# Nanobody designs against large ribosomal subunit protein uL18

Target, large ribosomal subunit protein uL18: MISKPDKNKTRQKRHTRVRGKISGTADCPRLNVFRSNKNIYAQLIDDVAGVTLASASTLDKEVKVEGTKVEQAQQVGALVAQRAVKAGHKVVVFDRGGYLYHGRIAALATAARENGLEF

Starting nanobody binder, numbered sequentially along the chain: QVQLVETGGGLVQAGGSLRLSCAASGRISSYELMAWFRQAPGTEREFVALITYEGMTMYADSVKGRFVISRDNDKNMAYLQMNSLKSEDTAIYYCGAEPDTDEDDEELGPLGLYWGQGTQVTVSS

The two are predicted to dock like this:
Amino acid sequence: MISKPDKNKTRQKRHTRVRGKISGTADCPRLNVFRSNKNIYAQLIDDVAGVTLASASTLDKEVKVEGTKVEQAQQVGALVAQRAVKAGHKVVVFDRGGYLYHGRIAALATAARENGLEF
Amino acid sequence: QVQLVETGGGLVQAGGSLRLSCAASGRISSYELMAWFRQAPGTEREFVALITYEGMTMYADSVKGRFVISRDNDKNMAYLQMNSLKSEDTAIYYCGAEPDTDEDDEELGPLGLYWGQGTQVTVSS
């Protein structure tokens, strides 16, 4: 029997290496992005306190999933930024989670900047 | 066939705790993420919490600090520890799971998840 590669282990190794270089604080939280085959997620993390300050994903009811994956990522970026700004955050450090900066990741980041985050 | 079965629901007093379990069985060996949703009468199903295979968690604001999600990757189990329960937490709780494969599957429901049938949680004053 031929088994498929375990993509979660491969992505976990890549994400661990990138995360080792990026850390968030209360004053400059980490905007972390995770992408699965079907969904995209963003969270704003204070790594010193070990807490999530704001989050959004395609699992949120405010995100309309009828559009393209890029359009969904734009909504997630806008939503996490709006929630972060309401919570008093503005300057963040972007953690693209080991993903290349294009497609859904770039769309999320652009929308987050357009909605008040600075990175 | 993929089957998600939720257990652990019931009636509990406000301020109390419950622990929900979700067991995924069938042909999928692992899941990208497992998640909990809830639906109160007359409302849309809403996100409660998720946990990825790597252990990253996210919570809805309404449950943050009170609920803890965890999973057992070897058993394809997800758990939701619900503490400091409020009457507003009364709902049917559904487990959802995203498979680690990109293959089309007619059994997938909304959001590209397999869904359980739900377990009732009722919080009395």
């Amino acid at each position: 029997m031929i088994s498929k590669p375990d993509k979660n282990k491969t992505r976990q190794k890549r994400h661990t290496r990138v995360r080792g270089k990026i850390s968030g604080t209360a004053d400059c939280p980490r905007l972390n992005v995770f992408r699965s085959n079907k969904n995209i997620y963003a969270q704003l993390i204070d790594d010193v306190a070990g807490v999530t300050l704001a989050s959004a994903s395609t699992l949120d009811k405010e995100v309309k999933v009828e559009g393209t994956k890029v359009e969904q990522a734009q909504q997630v970026g806008a939503l996490v930024a709006q929630r972060a700004v309401k919570a008093g955050h503005k300057v963040v450090v972007f953690d693209r989670g080991g993903y290349l900066y294009h497609g859904r990741i770039a769309a999320l980041a652009t929308a987050a900047r357009e909605n008040g985050l600075e990175f | 066939q993929v089957q998600l079965v939720e257990t652990g629901g019931g009636l509990v007093q406000a301020g109390g705790s419950l622990r929900l379990s979700c067991a995924a069985s069938g042909r999928i060996s692992s899941y990208e993420l497992m998640a909990w949703f809830r639906q109160a009468p007359g409302t849309e199903r809403e996100f409660v919490a998720l946990i990825t295979y790597e252990g990253m968690t996210m919570y809805a604001d309404s449950v943050k600090g009170r609920f803890v999600i965890s999973r057992d990757n070897d058993k394809n189990m997800a758990y939701l520890q619900m503490n400091s329960l409020k009457s507003e937490d009364t709902a049917i709780y559904y487990c959802g799971a995203e498979p680690d494969t990109d293959e089309d599957d007619e059994e997938l429901g909304p959001l590209g998840l397999y869904w359980g049938q739900g377990t009732q949680v009722t919080v009395s004053s």

All structures and binding effects described here are predicted by computation, not measured in a laboratory.

Design 1. By the model's reckoning, the Y31D and E98A variant is a weaker binder than its parent, the starting nanobody. In the parent, Glu98 of CDR3 hydrogen-bonds to target Ser36 and Asn39 and to the backbone of Asn37 and Lys38, while Tyr31 of CDR1 only grazes target Asn8. The variant has no reliable pose. Alanine cannot make those side-chain bonds, so E98A is the likelier cause, though the swaps are not tested separately. The parent stays.

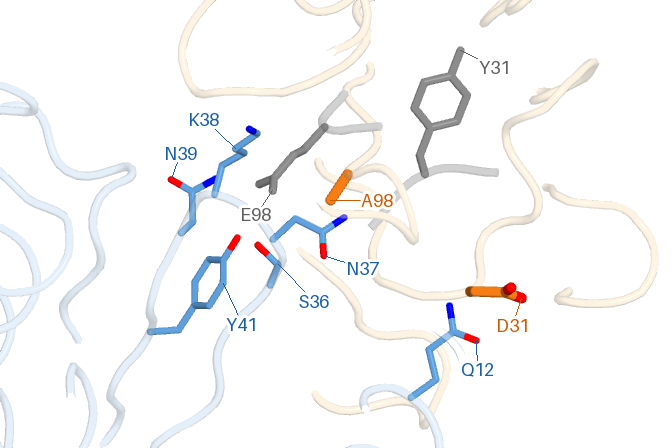
E98A and Y31D near target Ser36, Asn37, Lys38 and Asn39, with old side chains gray, new ones orange and target residues blue. Only one of the repeated predictions is pictured each time, with dashes for its possible hydrogen bonds; the text counts only contacts that most of the models share.

Design 2. For L33I, P99G and L111H together, the predicted effect on binding is favorable. In CDR3, His111 keeps leucine's backbone hydrogen bond to target Asn39 and its packing on Leu59, gives up Val65, and adds a hydrogen bond to the backbone of Thr58. Histidine can both pack and hydrogen-bond, which may suit this partly polar site. In CDR1, Ile33 extends the contact with target Tyr41 to Phe34, and CDR3's Gly99 just brushes target Asn37. This design becomes the parent.

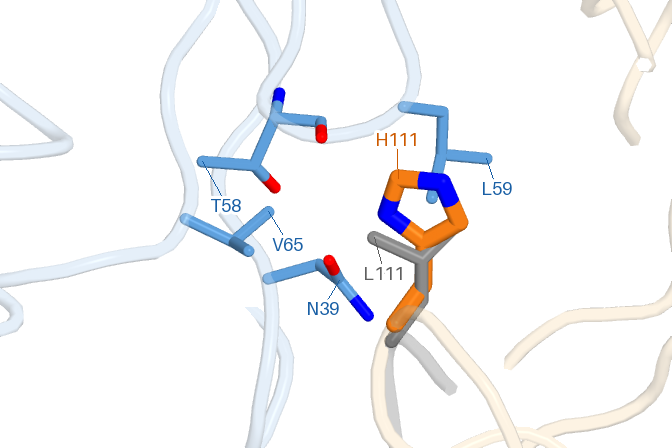
L111H beside target Asn39, Thr58, Leu59 and Val65.

Design 3. With T57I, E106P and P110D, the modelled grip on the target is far looser than before. The parent's Thr57, in CDR2, hydrogen-bonds to target Gln43 through its backbone, while Glu106 and Pro110 in CDR3 make no lasting contact. No trustworthy pose emerges, and the old contacts do not explain why. Moving prolines could reshape CDR3, since proline restricts the backbone. The swaps are dropped.

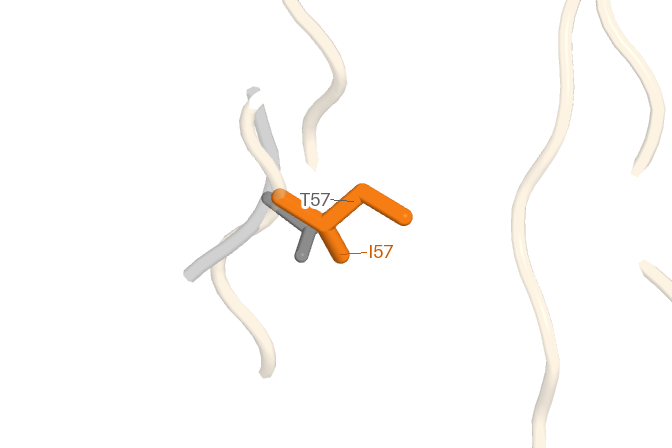
T57I, with no target residue near enough to be drawn.

Design 4. The Y59L and D100T swaps are expected to leave the complex about as strong as before. Old and new residues alike only skim the target, binder position 59 at Ser55 and position 100 at Asn37. Elsewhere, binder Glu46 gains a salt bridge to target Lys61 and Glu54 a hydrogen bond to Gln12, while binder Glu32 loses target Ser36 and Asn37. These shifts may cancel, and the parent is kept.

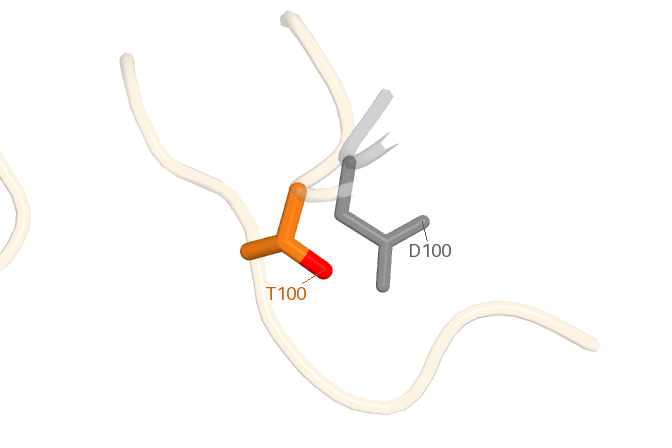
D100T, with no target residue close enough to appear.

Design 5. If the binder acquires Y53K and E106P, the complex is predicted to be more stable. Tyr53 in CDR2 had only a faint contact with target Gln12, and neither Lys53 nor Pro106 holds the target steadily, so any benefit is probably indirect. Binder Met58 gains packing on target Gln43, and the backbone of binder Asp100 bonds to Asn37. Meanwhile, binder Glu32 loses its bonds to target Asn37, and Glu54 its salt bridge to Arg11. Both swaps carry forward, and E106P is evidently tolerable in this setting.

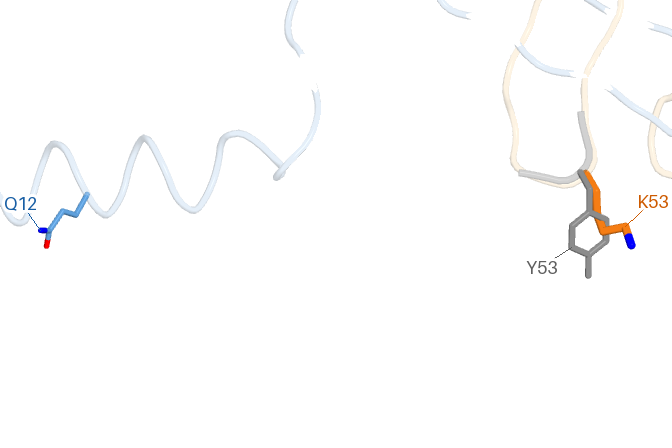
Y53K near target Gln12.

Design 6. The model makes the T52A, D105N and P110D variant a far weaker binder than the parent. Thr52 in CDR2 had packed against target Phe34, whereas Asp105 and Pro110 had no stable contacts. The variant cannot be placed with confidence. P110D also appears in design 3, which suggests that Pro110 supports the shape of CDR3, although alanine's smaller reach toward target Phe34 could matter too. The parent stays.

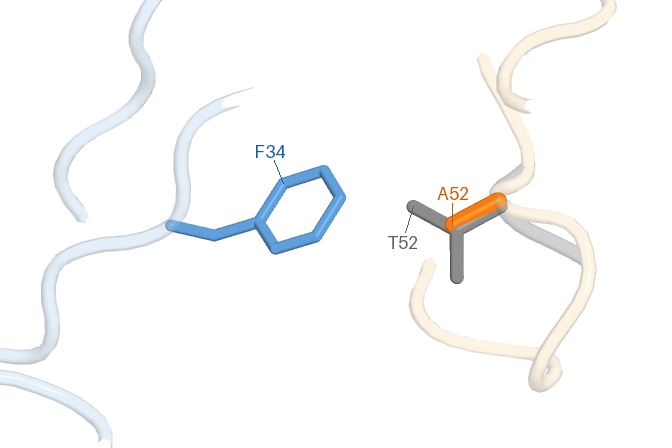
T52A near target Phe34, with the variant overlaid on the earlier design's pose.

Design 7. For D100L and G112R, the computed effect on binding is strongly unfavorable. In the parent's CDR3, Asp100 bonds through its backbone to target Asn37, and Gly112 lies at the edge of target Lys38. No dependable pose remains. Arginine would bring bulk and positive charge close to that lysine, and leucine would put a greasy group beside a polar loop. Either could be responsible, and neither is kept.

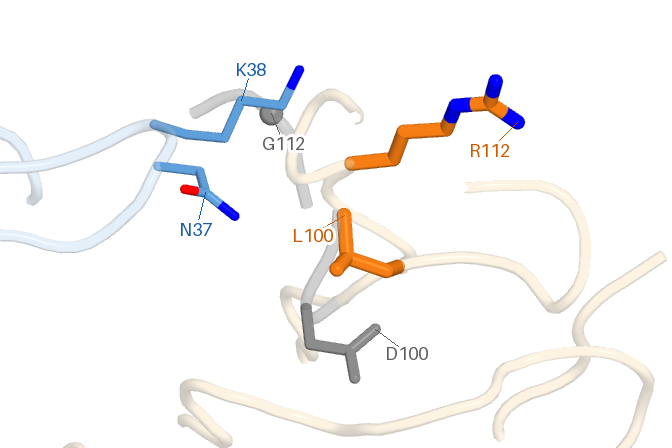
D100L and G112R near target Asn37 and Lys38, with the variant overlaid on the earlier design's pose.

Design 8. With T52S and T57I, the predicted grip is tighter than before. Ser52 gives up threonine's packing on target Phe34, while Ile57 preserves the backbone hydrogen bond to target Gln43. Nearby, binder Met56 gains packing on target Tyr41, and Met58 on Ser55 and Ala56, so CDR2 may sit better against the target's strands. Binder position 52 evidently need not touch Phe34, and T57I is tolerated here, which adds to the suspicion on P110D in designs 3 and 6. This is the new parent.

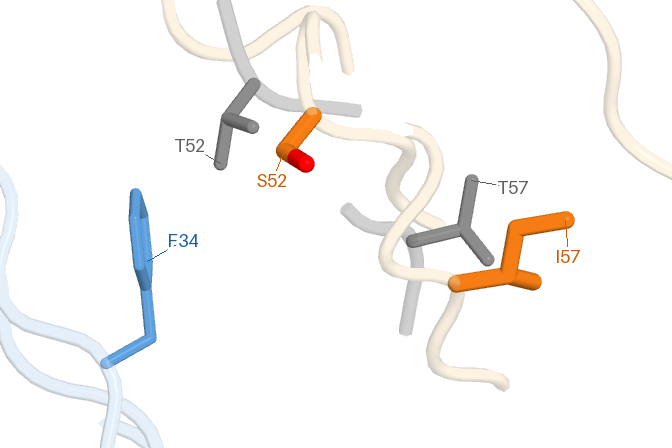
T57I and T52S, with target Phe34 drawn.

Design 9. Together, I57L, D100E and L113I are expected to weaken the complex. Leu57 retains the backbone bond to target Gln43, and Ile113 grazes target Asn39 just as leucine did. Glu100, however, lacks aspartate's backbone bond to target Asn37. Binder Asp102 also loses its packing on that residue, and Asp104 its salt bridge to target Lys38. The losses cluster in CDR3, suggesting that the loop has shifted. The parent stays.

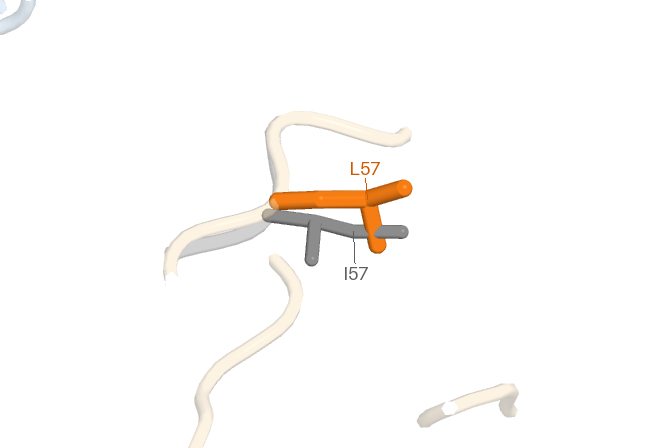
I57L, with no target residue within drawing range.

Design 10. Should the binder take on I33Y and E54S, the modelled complex becomes less stable. Tyr33 reaches target Phe34 and Ser36 as well as Tyr41, but the short Ser54 loses glutamate's hydrogen bond to target Gln12. Binder Glu32 also comes off target Phe34, Met56 comes off Tyr41, and Asp100 loses its backbone bond to Asn37. The large ring may win its contacts by displacing other residues. Neither swap carries forward.

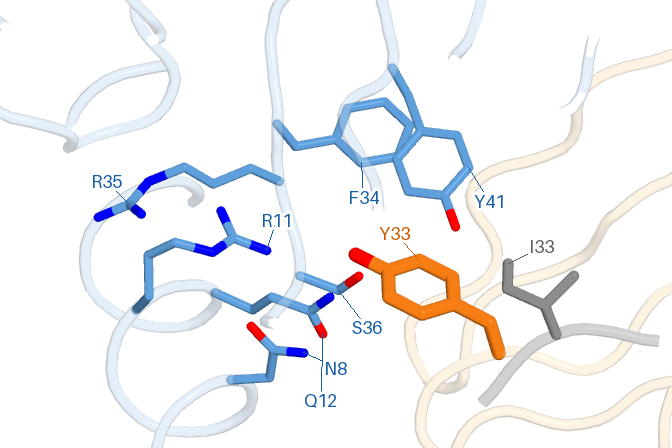
I33Y among target residues including Phe34, Ser36 and Tyr41.

Design 11. By the model's estimate, the L50M and M58L variant binds about as well as the parent. In CDR2, Met50 keeps target Tyr41 and adds Leu59, while Leu58 keeps target Tyr41, Gln43 and Ser55 but loses Ala56. Binder Ser52 picks up target Phe34, and Asp102 pairs with Lys38, as binder Thr101 loses its backbone bond to Asn37. Leucine and methionine are similar in size and both nonpolar, which probably makes the exchange easy. The parent is retained.

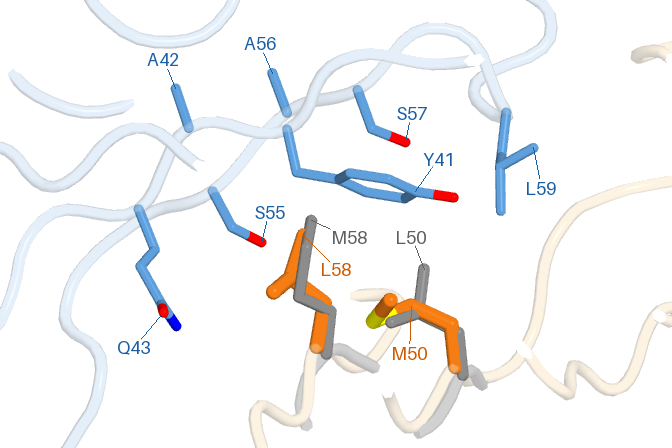
M58L and L50M beside target residues including Tyr41, Gln43, Ser55, Ala56 and Leu59.

Design 12. The predicted effect of E32N, M58A and H111F is highly unfavorable for binding. Asn32 loses glutamate's packing on target Phe34. Ala58 only brushes target Ser55, leaving the patch that methionine covered at Tyr41, Gln43 and Ala56. Phe111 keeps target Asn39 and Leu59, but its ring cannot hydrogen-bond to the backbone of Thr58. Binder Glu98 and Lys64 also lose bonds to the target's backbone, and new contacts from binder Ser30 and Tyr31 do not compensate. Every swap removes something, so none can be singled out, and all are dropped.

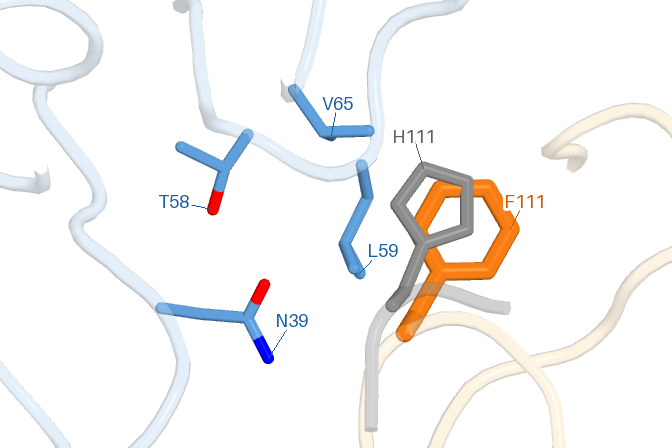
H111F beside target Asn39, Thr58, Leu59 and Val65.

Design 13. With E32D and G99N, the computed grip is looser than the parent's. Asp32 leaves target Phe34 and merely grazes Asn8, although binder Ile33 gains contact with Phe34. Asn99 skims target Asn37 as glycine did. Aspartate and asparagine at binder position 32 both miss the ring, so glutamate's extra length may matter, though losing glycine's flexibility could also contribute. The parent stays.

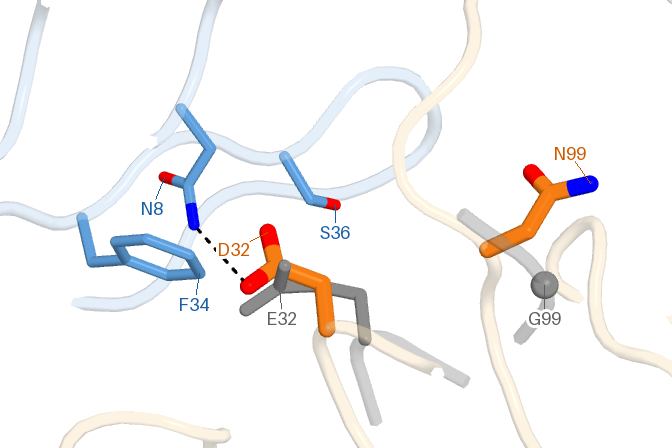
E32D and G99N with target Asn8, Phe34 and Ser36.

Design 14. The T101I and D104S swaps are expected to leave binding essentially unchanged. In CDR3, Ile101 loses threonine's backbone bond to target Asn37, and Ser104 loses aspartate's salt bridge to target Lys38. Binder Asp102 forms a salt bridge to that lysine instead, suggesting that neighboring acids can stand in for one another. The parent is kept.

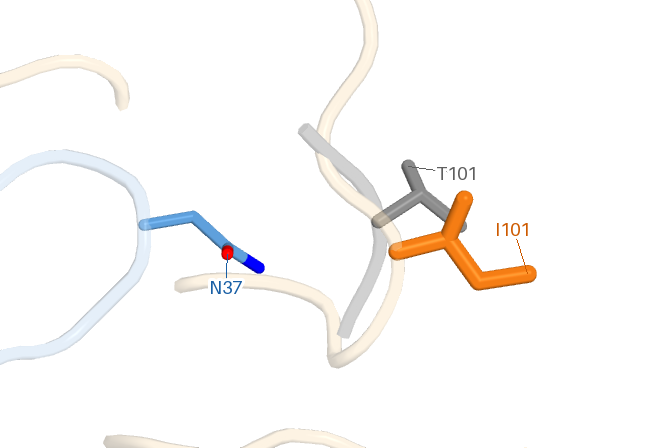
T101I near target Asn37.

Design 15. If the binder acquires T101L and D102E, the complex is predicted to be about as stable as before. Leu101 trades the backbone bond to target Asn37 for a glancing contact, and Glu102 packs on Asn37 as aspartate did. As in designs 11 and 14, the bond from binder position 101 appears dispensable. The parent stays.

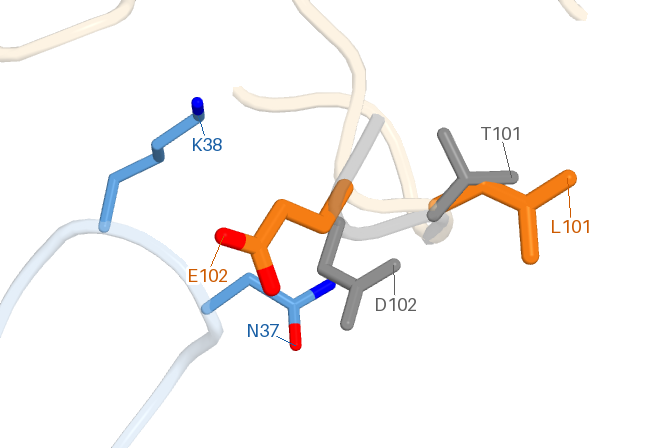
D102E and T101L near target Asn37 and Lys38.

Design 16. The model rates the E98I and T101S variant a far weaker binder than the parent. Nonpolar Ile98 loses glutamate's whole hold on the target loop from Ser36 to Asn39, and Ser101 loses the backbone bond to Asn37. Binder His111 and Lys64 also lose bonds to the target's backbone, while Ile33 gains target Phe34. Since other swaps at position 101 are tolerated, the missing carboxylate at position 98 is the probable cause. Both swaps are dropped.

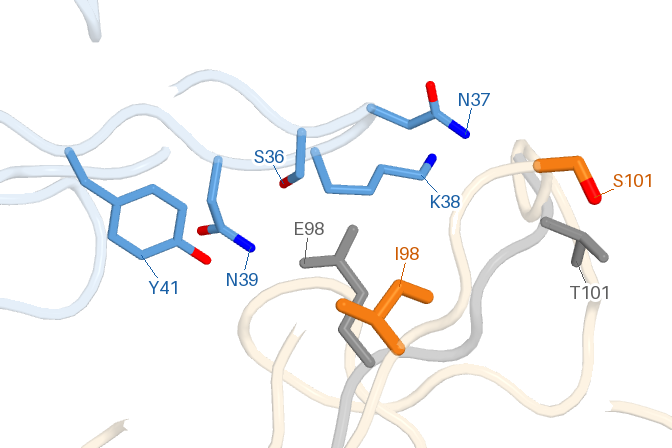
E98I and T101S beside target Ser36, Asn37, Lys38, Asn39 and Tyr41.

Design 17. For I33V and E98D, the modelled effect on binding is unfavorable. Val33 packs on target Phe34 and Tyr41. Asp98 bonds to target Ser36, Asn39 and Tyr41, but no longer reaches Lys38 or the backbone of Asn37. Binder Glu103 gains target Lys38 and Lys69, while Met58, Lys64 and Asp102 lose contacts. Keeping the charge on a shorter side chain seems insufficient, though valine may share the cost. The parent stays.

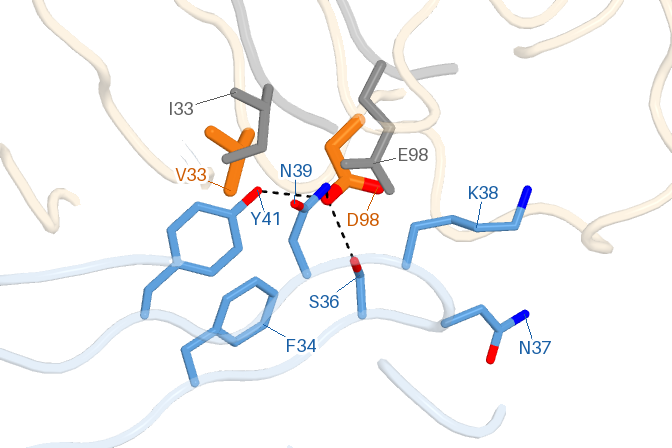
E98D and I33V beside target residues including Phe34, Ser36, Asn39 and Tyr41.

The best overall is design 8, which carries L33I, T52S, Y53K, T57I, P99G, E106P and L111H. It has a confidently modelled interface and is predicted to bind far better than the starting nanobody.

Final binder: QVQLVETGGGLVQAGGSLRLSCAASGRISSYEIMAWFRQAPGTEREFVALISKEGMIMYADSVKGRFVISRDNDKNMAYLQMNSLKSEDTAIYYCGAEGDTDEDDPELGPHGLYWGQGTQVTVSS

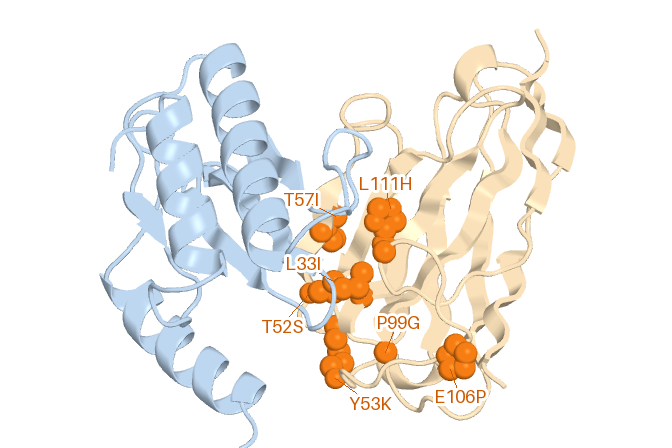
The whole final complex, with the target pale blue, the binder pale orange and side chains that differ from the start as orange spheres.

The predictions favor a binder that grips the target's polar Ser36 to Asn39 loop while covering the neighboring strands. Glutamate at binder position 98 has both the reach and the hydrogen-bonding ability for that loop. Medium-sized nonpolar residues at binder positions 33, 50, 56 and 58 gather around target Tyr41, and the backbone of position 57 bonds to target Gln43. Binder His111 offers packing on target Leu59 along with a bond to the backbone of Thr58, and framework Phe37 and Phe47 also cover Leu59.

At the edges, the predictions favor the long side chains of binder Glu32 against target Phe34 and Glu54 against Gln12, plus an acid in CDR3 near target Lys38. In the framework, Glu46 pairs with target Lys61, and Lys64 bonds to the backbone of target Thr52. Binder positions 59, 101, 102 and 104 appear to allow some variety.

The predictions argue against replacing binder Glu98, shortening Glu32 or Glu54, cutting Met58 to alanine, or putting tyrosine at position 33, aspartate at 110 or arginine at 112. Every swap here is tested alongside others, so these preferences for individual positions remain inferences.